The target was a bacterial protein with a cupin type-2 domain, a fold built around a small β-barrel. Its binding site consisted mostly of loops, with a short helical stretch near the C-terminus, and offered both nonpolar and charged side chains. All structures and binding effects described here were predicted by computation rather than measured in a laboratory.

Target sequence: MNVKFEHDPKVIAREGMMFKLEDGLEYPETKNVPGLPAGTGKRRMIACPPTGARLVGVHAGTLKPGEETVLHSHPLSEEVIVFVKGTGEITLGNKVHEFKPGYVLYAPPGVPHGKIRVTGNEEVLAIGTQAPADTRMYRIAGYDF

Starting binder, a 63-residue minibinder: GEKEFEEMVEEIRELLEEGDFDSALEVFQEMLRKSGEIPPKKFNKHLTEVEDLWAEALKKKNQ

Backbone model:
Amino acid sequence: MNVKFEHDPKVIAREGMMFKLEDGLEYPETKNVPGLPAGTGKRRMIACPPTGARLVGVHAGTLKPGEETVLHSHPLSEEVIVFVKGTGEITLGNKVHEFKPGYVLYAPPGVPHGKIRVTGNEEVLAIGTQAPADTRMYRIAGYDF
Amino acid sequence: GEKEFEEMVEEIRELLEEGDFDSALEVFQEMLRKSGEIPPKKFNKHLTEVEDLWAEALKKKNQ
């Protein structure tokens, strides 16, 4: 059972939930895991198997100017990333792409993505959905699912 | 039921051992389509098994 998640995942699985970002599970400062992002500030796991979702894993993350994420891939999952706030650059495959609010990135299974860099003065907020959830992060964080 | 999922995981293992990642992915996607047929915790167990098999196969391929 996950510490600090104040909702019942079985109820969520049956009835659903409207998440605010603070309702999600905090991803604590992390050890480096091959193929997964290193700790990059606050990351919240919102609708995901530990919180009652059946298949999808939804994460929200913030990145301040001067911070950078690592390149990674999900061999079994596709991922859609919606950029909500801020401007920056992200690597997809072997190409660098600019993003701003309203941009959407699609990464097929196995396609590397990451190395997010903030290019403006505003903190970047991005929301990613994996299908299926890549459970490695939940296992490393010790969440039940 | 769950025996079918065990069979799919074993088929994935065999295909990965042969280096046939494309066929293994097709079986895995069929497993996903059937995920609602068993309880979530049981499905998640099979999902993590496949994740681990895949990680090992990729490590071997890159050696």

The binder met the target through its second and third helices and the loop between them. Its Phe28, Leu32, Phe43, Trp54 and Leu58 lay against nonpolar target residues, among them Leu55, Pro75, Leu76 and Pro132. Its Lys41 formed a salt bridge with target Asp144, and its Glu51 and Asp52 paired with target Arg139. Each variant was built on the best design so far, called the working design, and compared with it.

## Variant 1: E51Q and D52E

Together, E51Q and D52E in helix 3 made the binder superior to the starting design in predicted binding. Glu51 had paired with target Arg139 but also sat near the like charge of Asp134. Neutral Gln51 gave up the salt bridge, packed against target Asp134 and Arg136, and still hydrogen-bonded to Thr135. The longer Glu52 kept its predecessor's bridge to Arg139 and reached Arg136. Relief of repulsion was a plausible benefit, although neither substitution was tested alone. Both entered the working design.

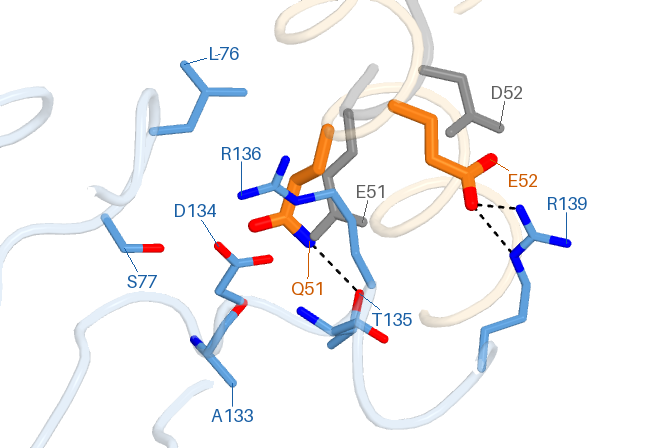
E51Q and D52E near target Asp134, Thr135, Arg136 and Arg139, with old side chains gray, new ones orange and target residues blue. In every panel, a dashed line is a polar contact in that particular model; some don't hold up in repeat predictions, and the text doesn't count them.

## Variant 2: N44Q

When introduced into helix 3, N44Q impaired predicted binding. Asn44 had packed against target Phe145. Gln44 kept that contact, reached Pro49 and hydrogen-bonded to the backbone of Arg54. These gains did not explain the decline, though a longer, more flexible side chain may have been costlier to hold in place. Asn44 was retained.

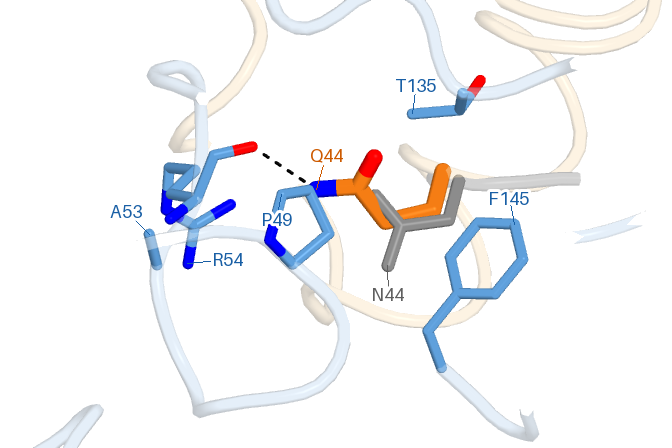
N44Q with target Pro49, Arg54 and Phe145.

## Variant 3: N44E

Computed binding after N44E was greatly reduced. Where Asn44 had rested on target Phe145, glutamate left the binder without a reliable placement, so no new contacts could be assigned. Its charge may have been poorly accommodated beside the aromatic ring. The variant was dropped.

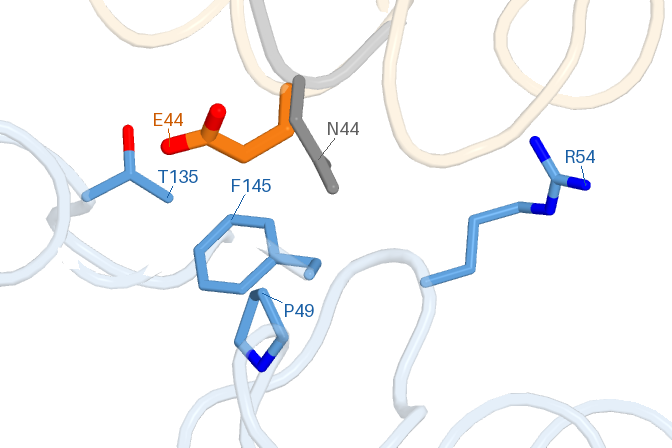
N44E with target Pro49, Arg54, Thr135 and Phe145.

## Variant 4: N44H

The effect of N44H was to boost predicted binding. His44 extended the original contact with target Phe145 to Pro49 and Arg54, hydrogen-bonded to the Arg54 backbone, and used its own backbone to bond with Arg139. Binder Thr48 also gained a hydrogen bond to Arg139, while Glu52 lost its salt bridge. Since glutamine had made similar contacts without benefit, the compact, rigid imidazole ring probably fitted better. His44 joined the working design.

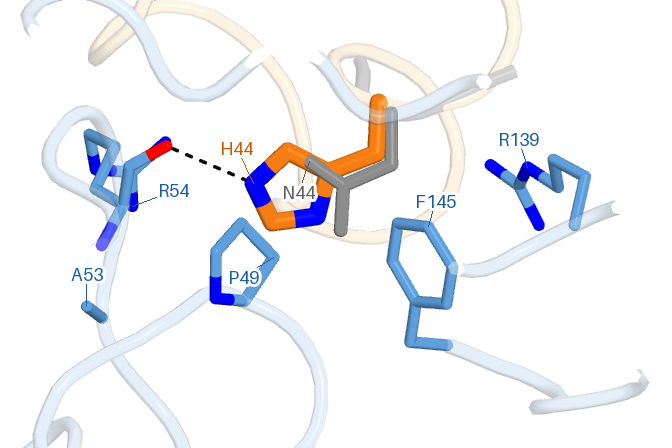
N44H with target Pro49, Arg54, Arg139 and Phe145.

## Variant 5: V50A and W54F

In the model, V50A and W54F rendered the binder much less sticky toward the target. Both helix 3 positions faced target Leu76: residue 50 only grazed it before and after, and Phe54 packed against it as Trp54 had. Binder His44 and Thr48 lost their hydrogen bonds to target Arg139. Two smaller side chains may have loosened the fit, but their effects could not be separated. Neither was kept.

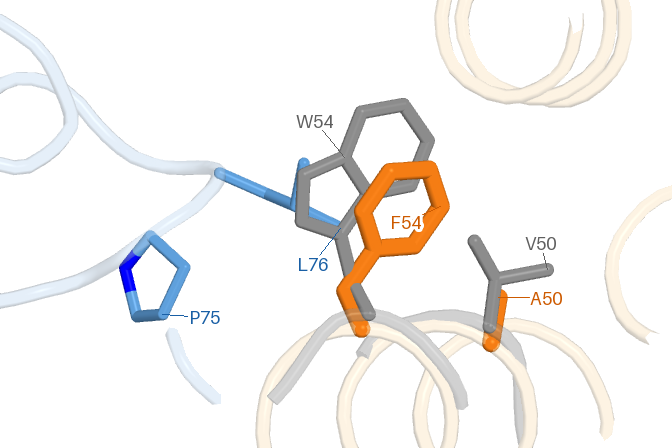
V50A and W54F beside target Pro75 and Leu76.

## Variant 6: Q51R

The Q51R variant was expected to bind far more weakly than the working design. Gln51 had hydrogen-bonded to target Thr135 and to the backbone of Ala133 and Thr135; with arginine, no trustworthy complex emerged. A long cationic side chain may have been too large for this niche, or repelled by target Arg136. Gln51 stayed.

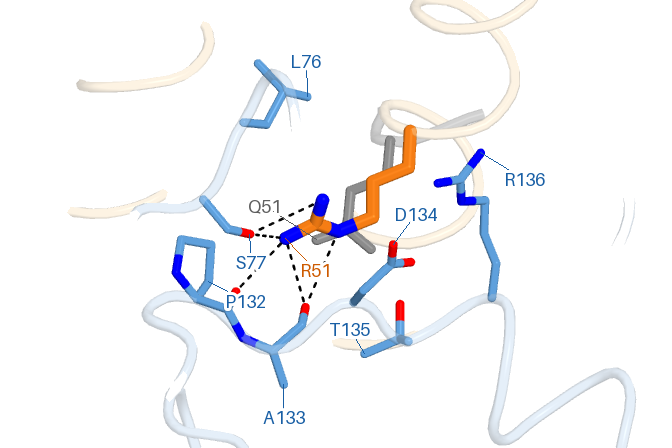
Q51R among target Ala133, Asp134, Thr135 and Arg136.

## Variant 7: F28Q

F28Q, in helix 2, made the binder far inferior to the working design in modelled binding. Phe28 had spanned target Leu76 and Pro132, whereas Gln28 reached only Leu76. A polar amide was probably a poor replacement for a broad ring on this nonpolar surface, and it was rejected.

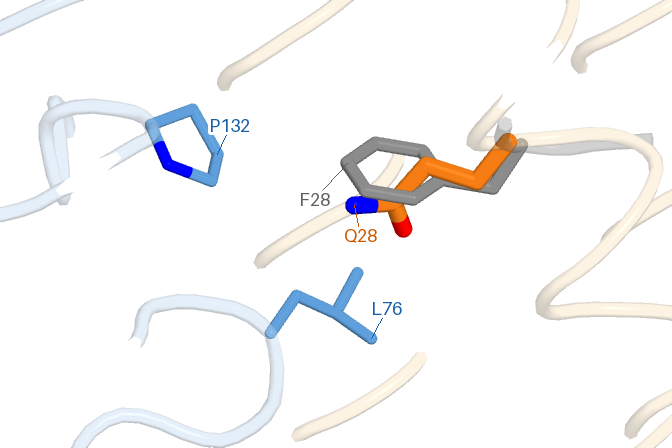
F28Q facing target Leu76 and Pro132.

## Variant 8: Q51A and L58V

Introducing Q51A and L58V severely impaired predicted binding. Ala51 still touched target Arg136 but could not make the side-chain hydrogen bonds of glutamine. Farther along helix 3, Val58 lost the hold that Leu58 had on target Pro75. Either shortening could have been responsible, and both were discarded.

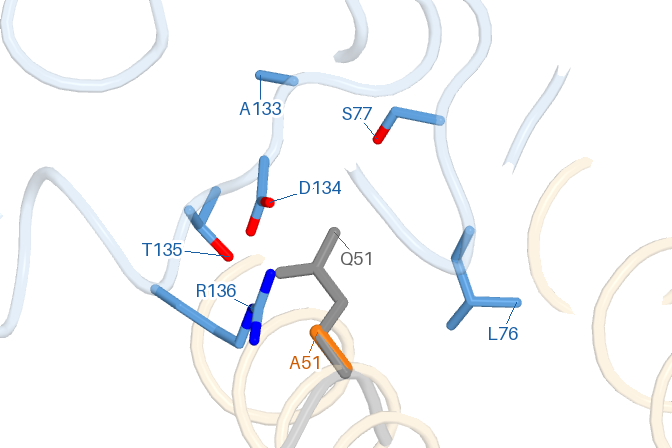
Q51A with target Ala133, Thr135 and Arg136.

## Variant 9: F28L

Predicted binding after F28L was sharply reduced. Like glutamine, leucine kept the contact with target Leu76 and lost that with Pro132. Because leucine is nonpolar, the result suggested that size or shape mattered here as well as hydrophobicity. Phe28 remained.

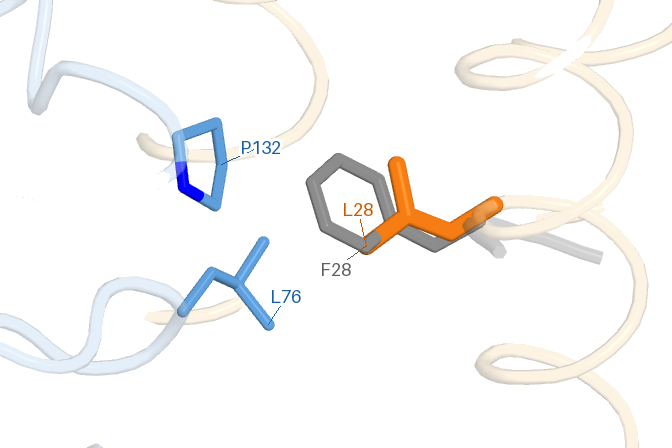
F28L facing target Leu76 and Pro132.

## Variant 10: F43E and L58Y

What F43E and L58Y did was to lower computed binding substantially. In helix 3, Glu43 traded the packing of Phe43 on target Leu55 for a salt bridge with Arg54, while Tyr58 no longer rested on Pro75. Binder His44 and Thr48 also lost their bonds to target Arg139. The new ion pair evidently did not offset these losses, and the working design stood.

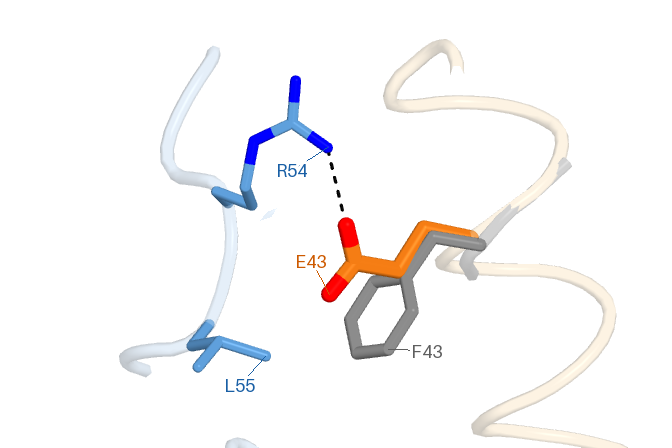
F43E beside target Arg54 and Leu55.

## Variant 11: Q29L

Q29L left the modelled binder about as sticky toward the target as before. Neither glutamine nor leucine at this helix 2 position made a lasting target contact, so the added nonpolar surface presumably had nothing to bury against. The substitution was not carried forward.

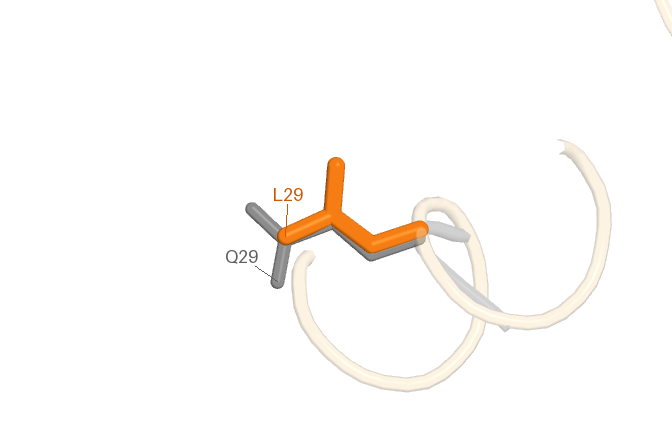
Q29L, with no target residue near enough to be drawn.

## Variant 12: L47A

The L47A variant was predicted to bind more weakly than the working design. Leu47, in helix 3, had packed against target Thr135, which alanine scarcely reached. Binder Gln51 lost a hydrogen bond to Thr135, and His44 and Thr48 lost theirs to Arg139, suggesting that the leucine helped seat its polar neighbors. Leu47 was retained.

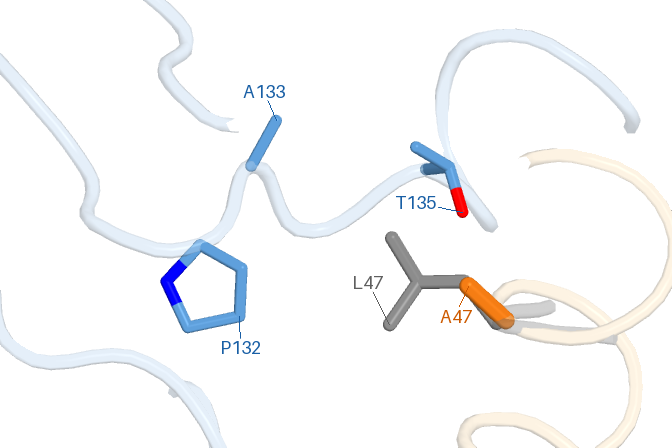
L47A near target Pro132, Ala133 and Thr135.

## Variant 13: F28M

In terms of predicted binding, F28M made the binder much poorer than the working design. Methionine, though long and nonpolar, also touched target Leu76 without reaching Pro132. A flexible chain apparently could not stand in for the flat phenyl ring, so Phe28 stayed.

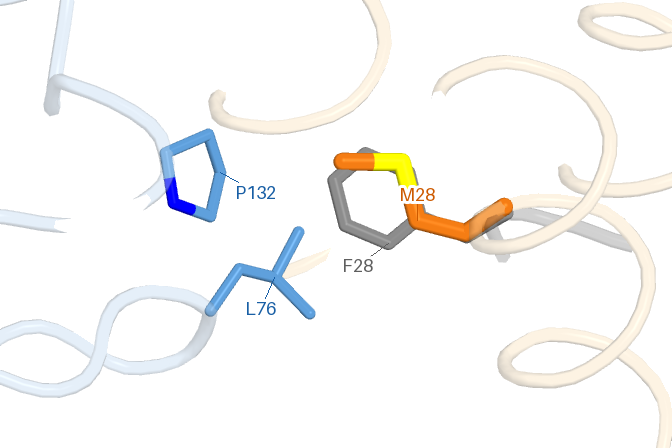
F28M facing target Leu76 and Pro132.

## Variant 14: S35P

When placed near the end of helix 2, S35P strongly impaired modelled binding. The backbone of Ser35 had hydrogen-bonded to target Arg54, which Pro35 merely brushed, and binder Thr48 lost its packing on target Arg139. Proline restricts the backbone and lacks an amide hydrogen, so it may have distorted the helix end. It was not adopted.

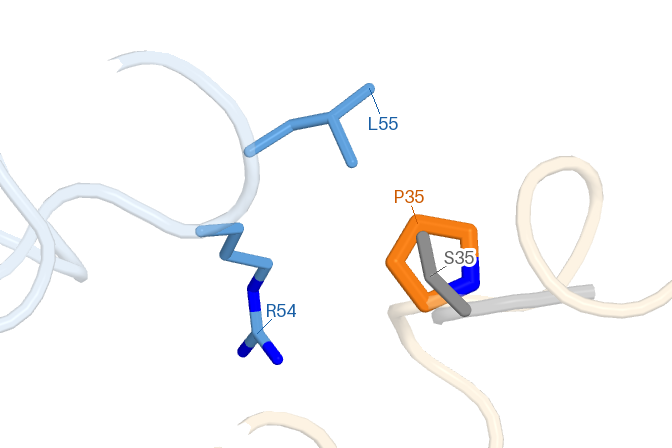
S35P beside target Arg54 and Leu55.

## Variant 15: H44Y and V50R

Expected binding after H44Y and V50R was greatly reduced. His44 had nestled among target Pro49, Arg54 and Phe145, and Val50 had lain at the edge of Leu76. The variant could not be placed on the target with confidence. Either larger side chain might have crowded the interface, and neither was kept.

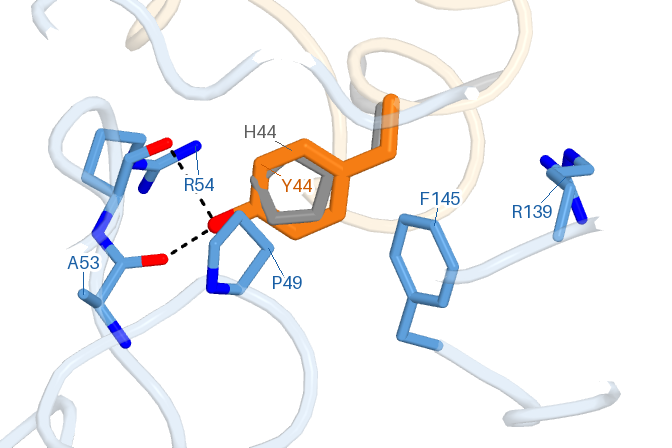
H44Y with target Pro49, Arg54, Arg139 and Phe145.

## Variant 16: T48Y

The effect of T48Y, in helix 3, was to reduce predicted binding. Thr48 had hydrogen-bonded to target Thr135 and Arg139. Tyr48 packed against these residues and Arg136 but formed neither bond, and binder His44 lost its bond to Arg139. The short threonine probably held its hydroxyl where tyrosine could not. Thr48 remained.

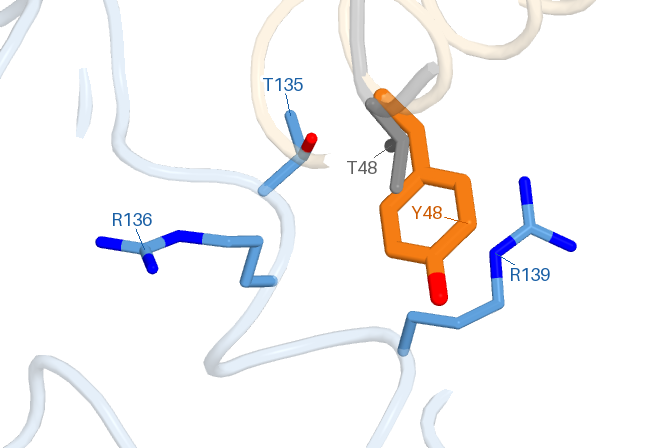
T48Y against target Thr135, Arg136 and Arg139.

## Variant 17: L25Y and G36R

L25Y and G36R, both in helix 2, rendered the binder stickier toward the target in the prediction. Leu25 had only skimmed target Leu76, whereas Tyr25 packed against it. Likewise, Arg36 lay against target Arg54, which Gly36 had hardly reached. This brought like charges together, but arginines can stack, and the added packing may have outweighed the repulsion. The credit could not be divided, and both entered the working design.

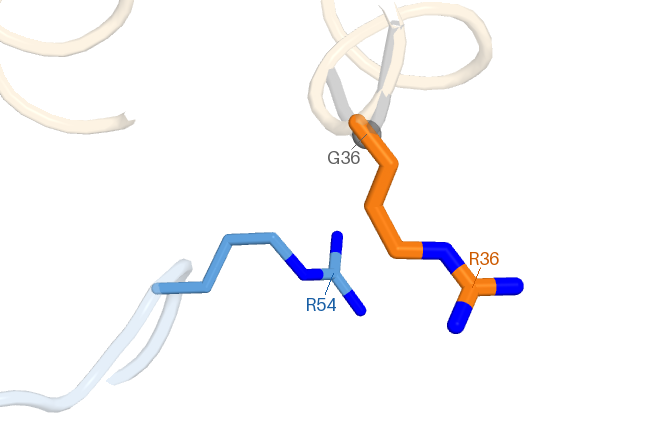
G36R beside target Arg54.

## Variant 18: R36M and Q51L

The variant with R36M and Q51L was expected to bind far more weakly than the working design. Met36 kept the packing on target Arg54 without the like charge. Leu51 packed against target Leu76, Asp134 and Arg136 but lost the hydrogen bonds of glutamine to Ala133 and Thr135. That loss was a likely cause, although it was not isolated. Both substitutions were rejected.

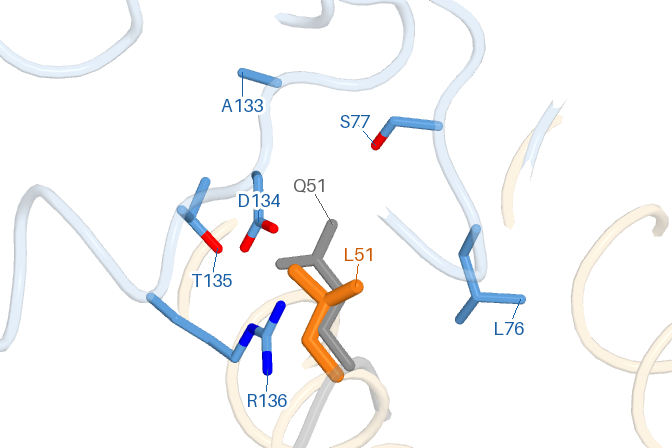
Q51L among target Leu76, Ala133, Asp134, Thr135 and Arg136.

## Variant 19: F28L and R36Y

F28L and R36Y together made the binder far inferior to the working design in computed binding. Tyr36 packed against target Arg54 as arginine had, without the repulsion. Leu28 still touched target Leu76, by then the only steady partner of Phe28, but binder Tyr25 lost its contact there. F28L alone had already been very costly in the earlier prediction, so the effect of R36Y remained uncertain. Neither was kept.

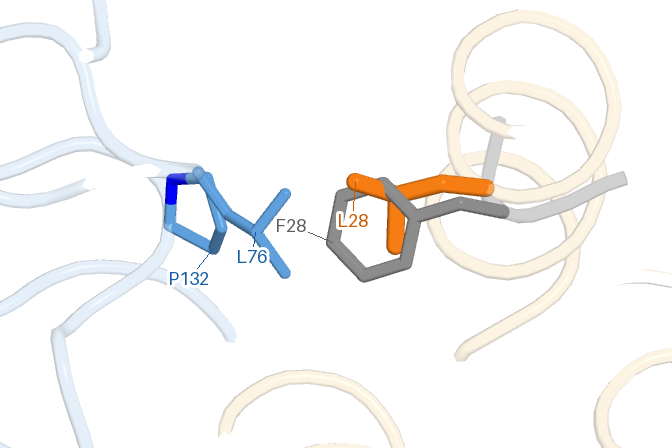
F28L facing target Leu76 and Pro132.

## The final design

Variant 17 was the best overall, carrying L25Y, G36R, N44H, E51Q and D52E. It was predicted to bind far better than the starting binder, and its interface was modelled with confidence.

Final sequence: GEKEFEEMVEEIRELLEEGDFDSAYEVFQEMLRKSREIPPKKFHKHLTEVQELWAEALKKKNQ

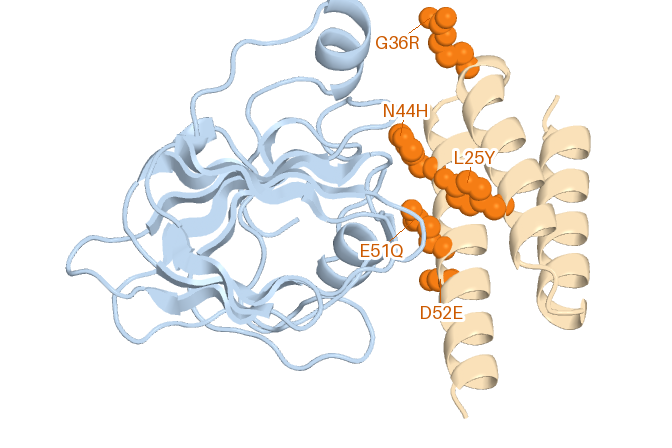
The final complex, with the target pale blue, the binder pale orange and side chains that differ from the start as orange spheres.

## What the target wanted from a binder

The predictions favored broad nonpolar cover for target Leu76, supplied by binder Tyr25, Phe28 and Trp54. The clearest case was position 28, where glutamine, leucine and methionine all fell far short of phenylalanine. Binder Leu32 and Leu47 covered target Pro132, with Leu47 also supporting the fit at Thr135. Binder Phe43 and Leu58 met target Leu55 and Pro75, although these positions were changed only in pairs.

Along target Ala133 to Arg139, the predictions favored neutral hydrogen-bonding side chains of modest size, namely binder Thr48 and Gln51. At binder position 44, histidine was the preferred partner for target Pro49, Arg54 and Phe145. Binder Lys41 kept its salt bridge with target Asp144, and Arg36 was tolerated against target Arg54 despite their like charges.

The predictions disfavored proline at binder position 35, glutamine or glutamate at 44, alanine at 47, tyrosine at 48 and arginine at 51. New contacts or a new salt bridge did not ensure better predicted binding, especially when existing packing or hydrogen bonds were given up.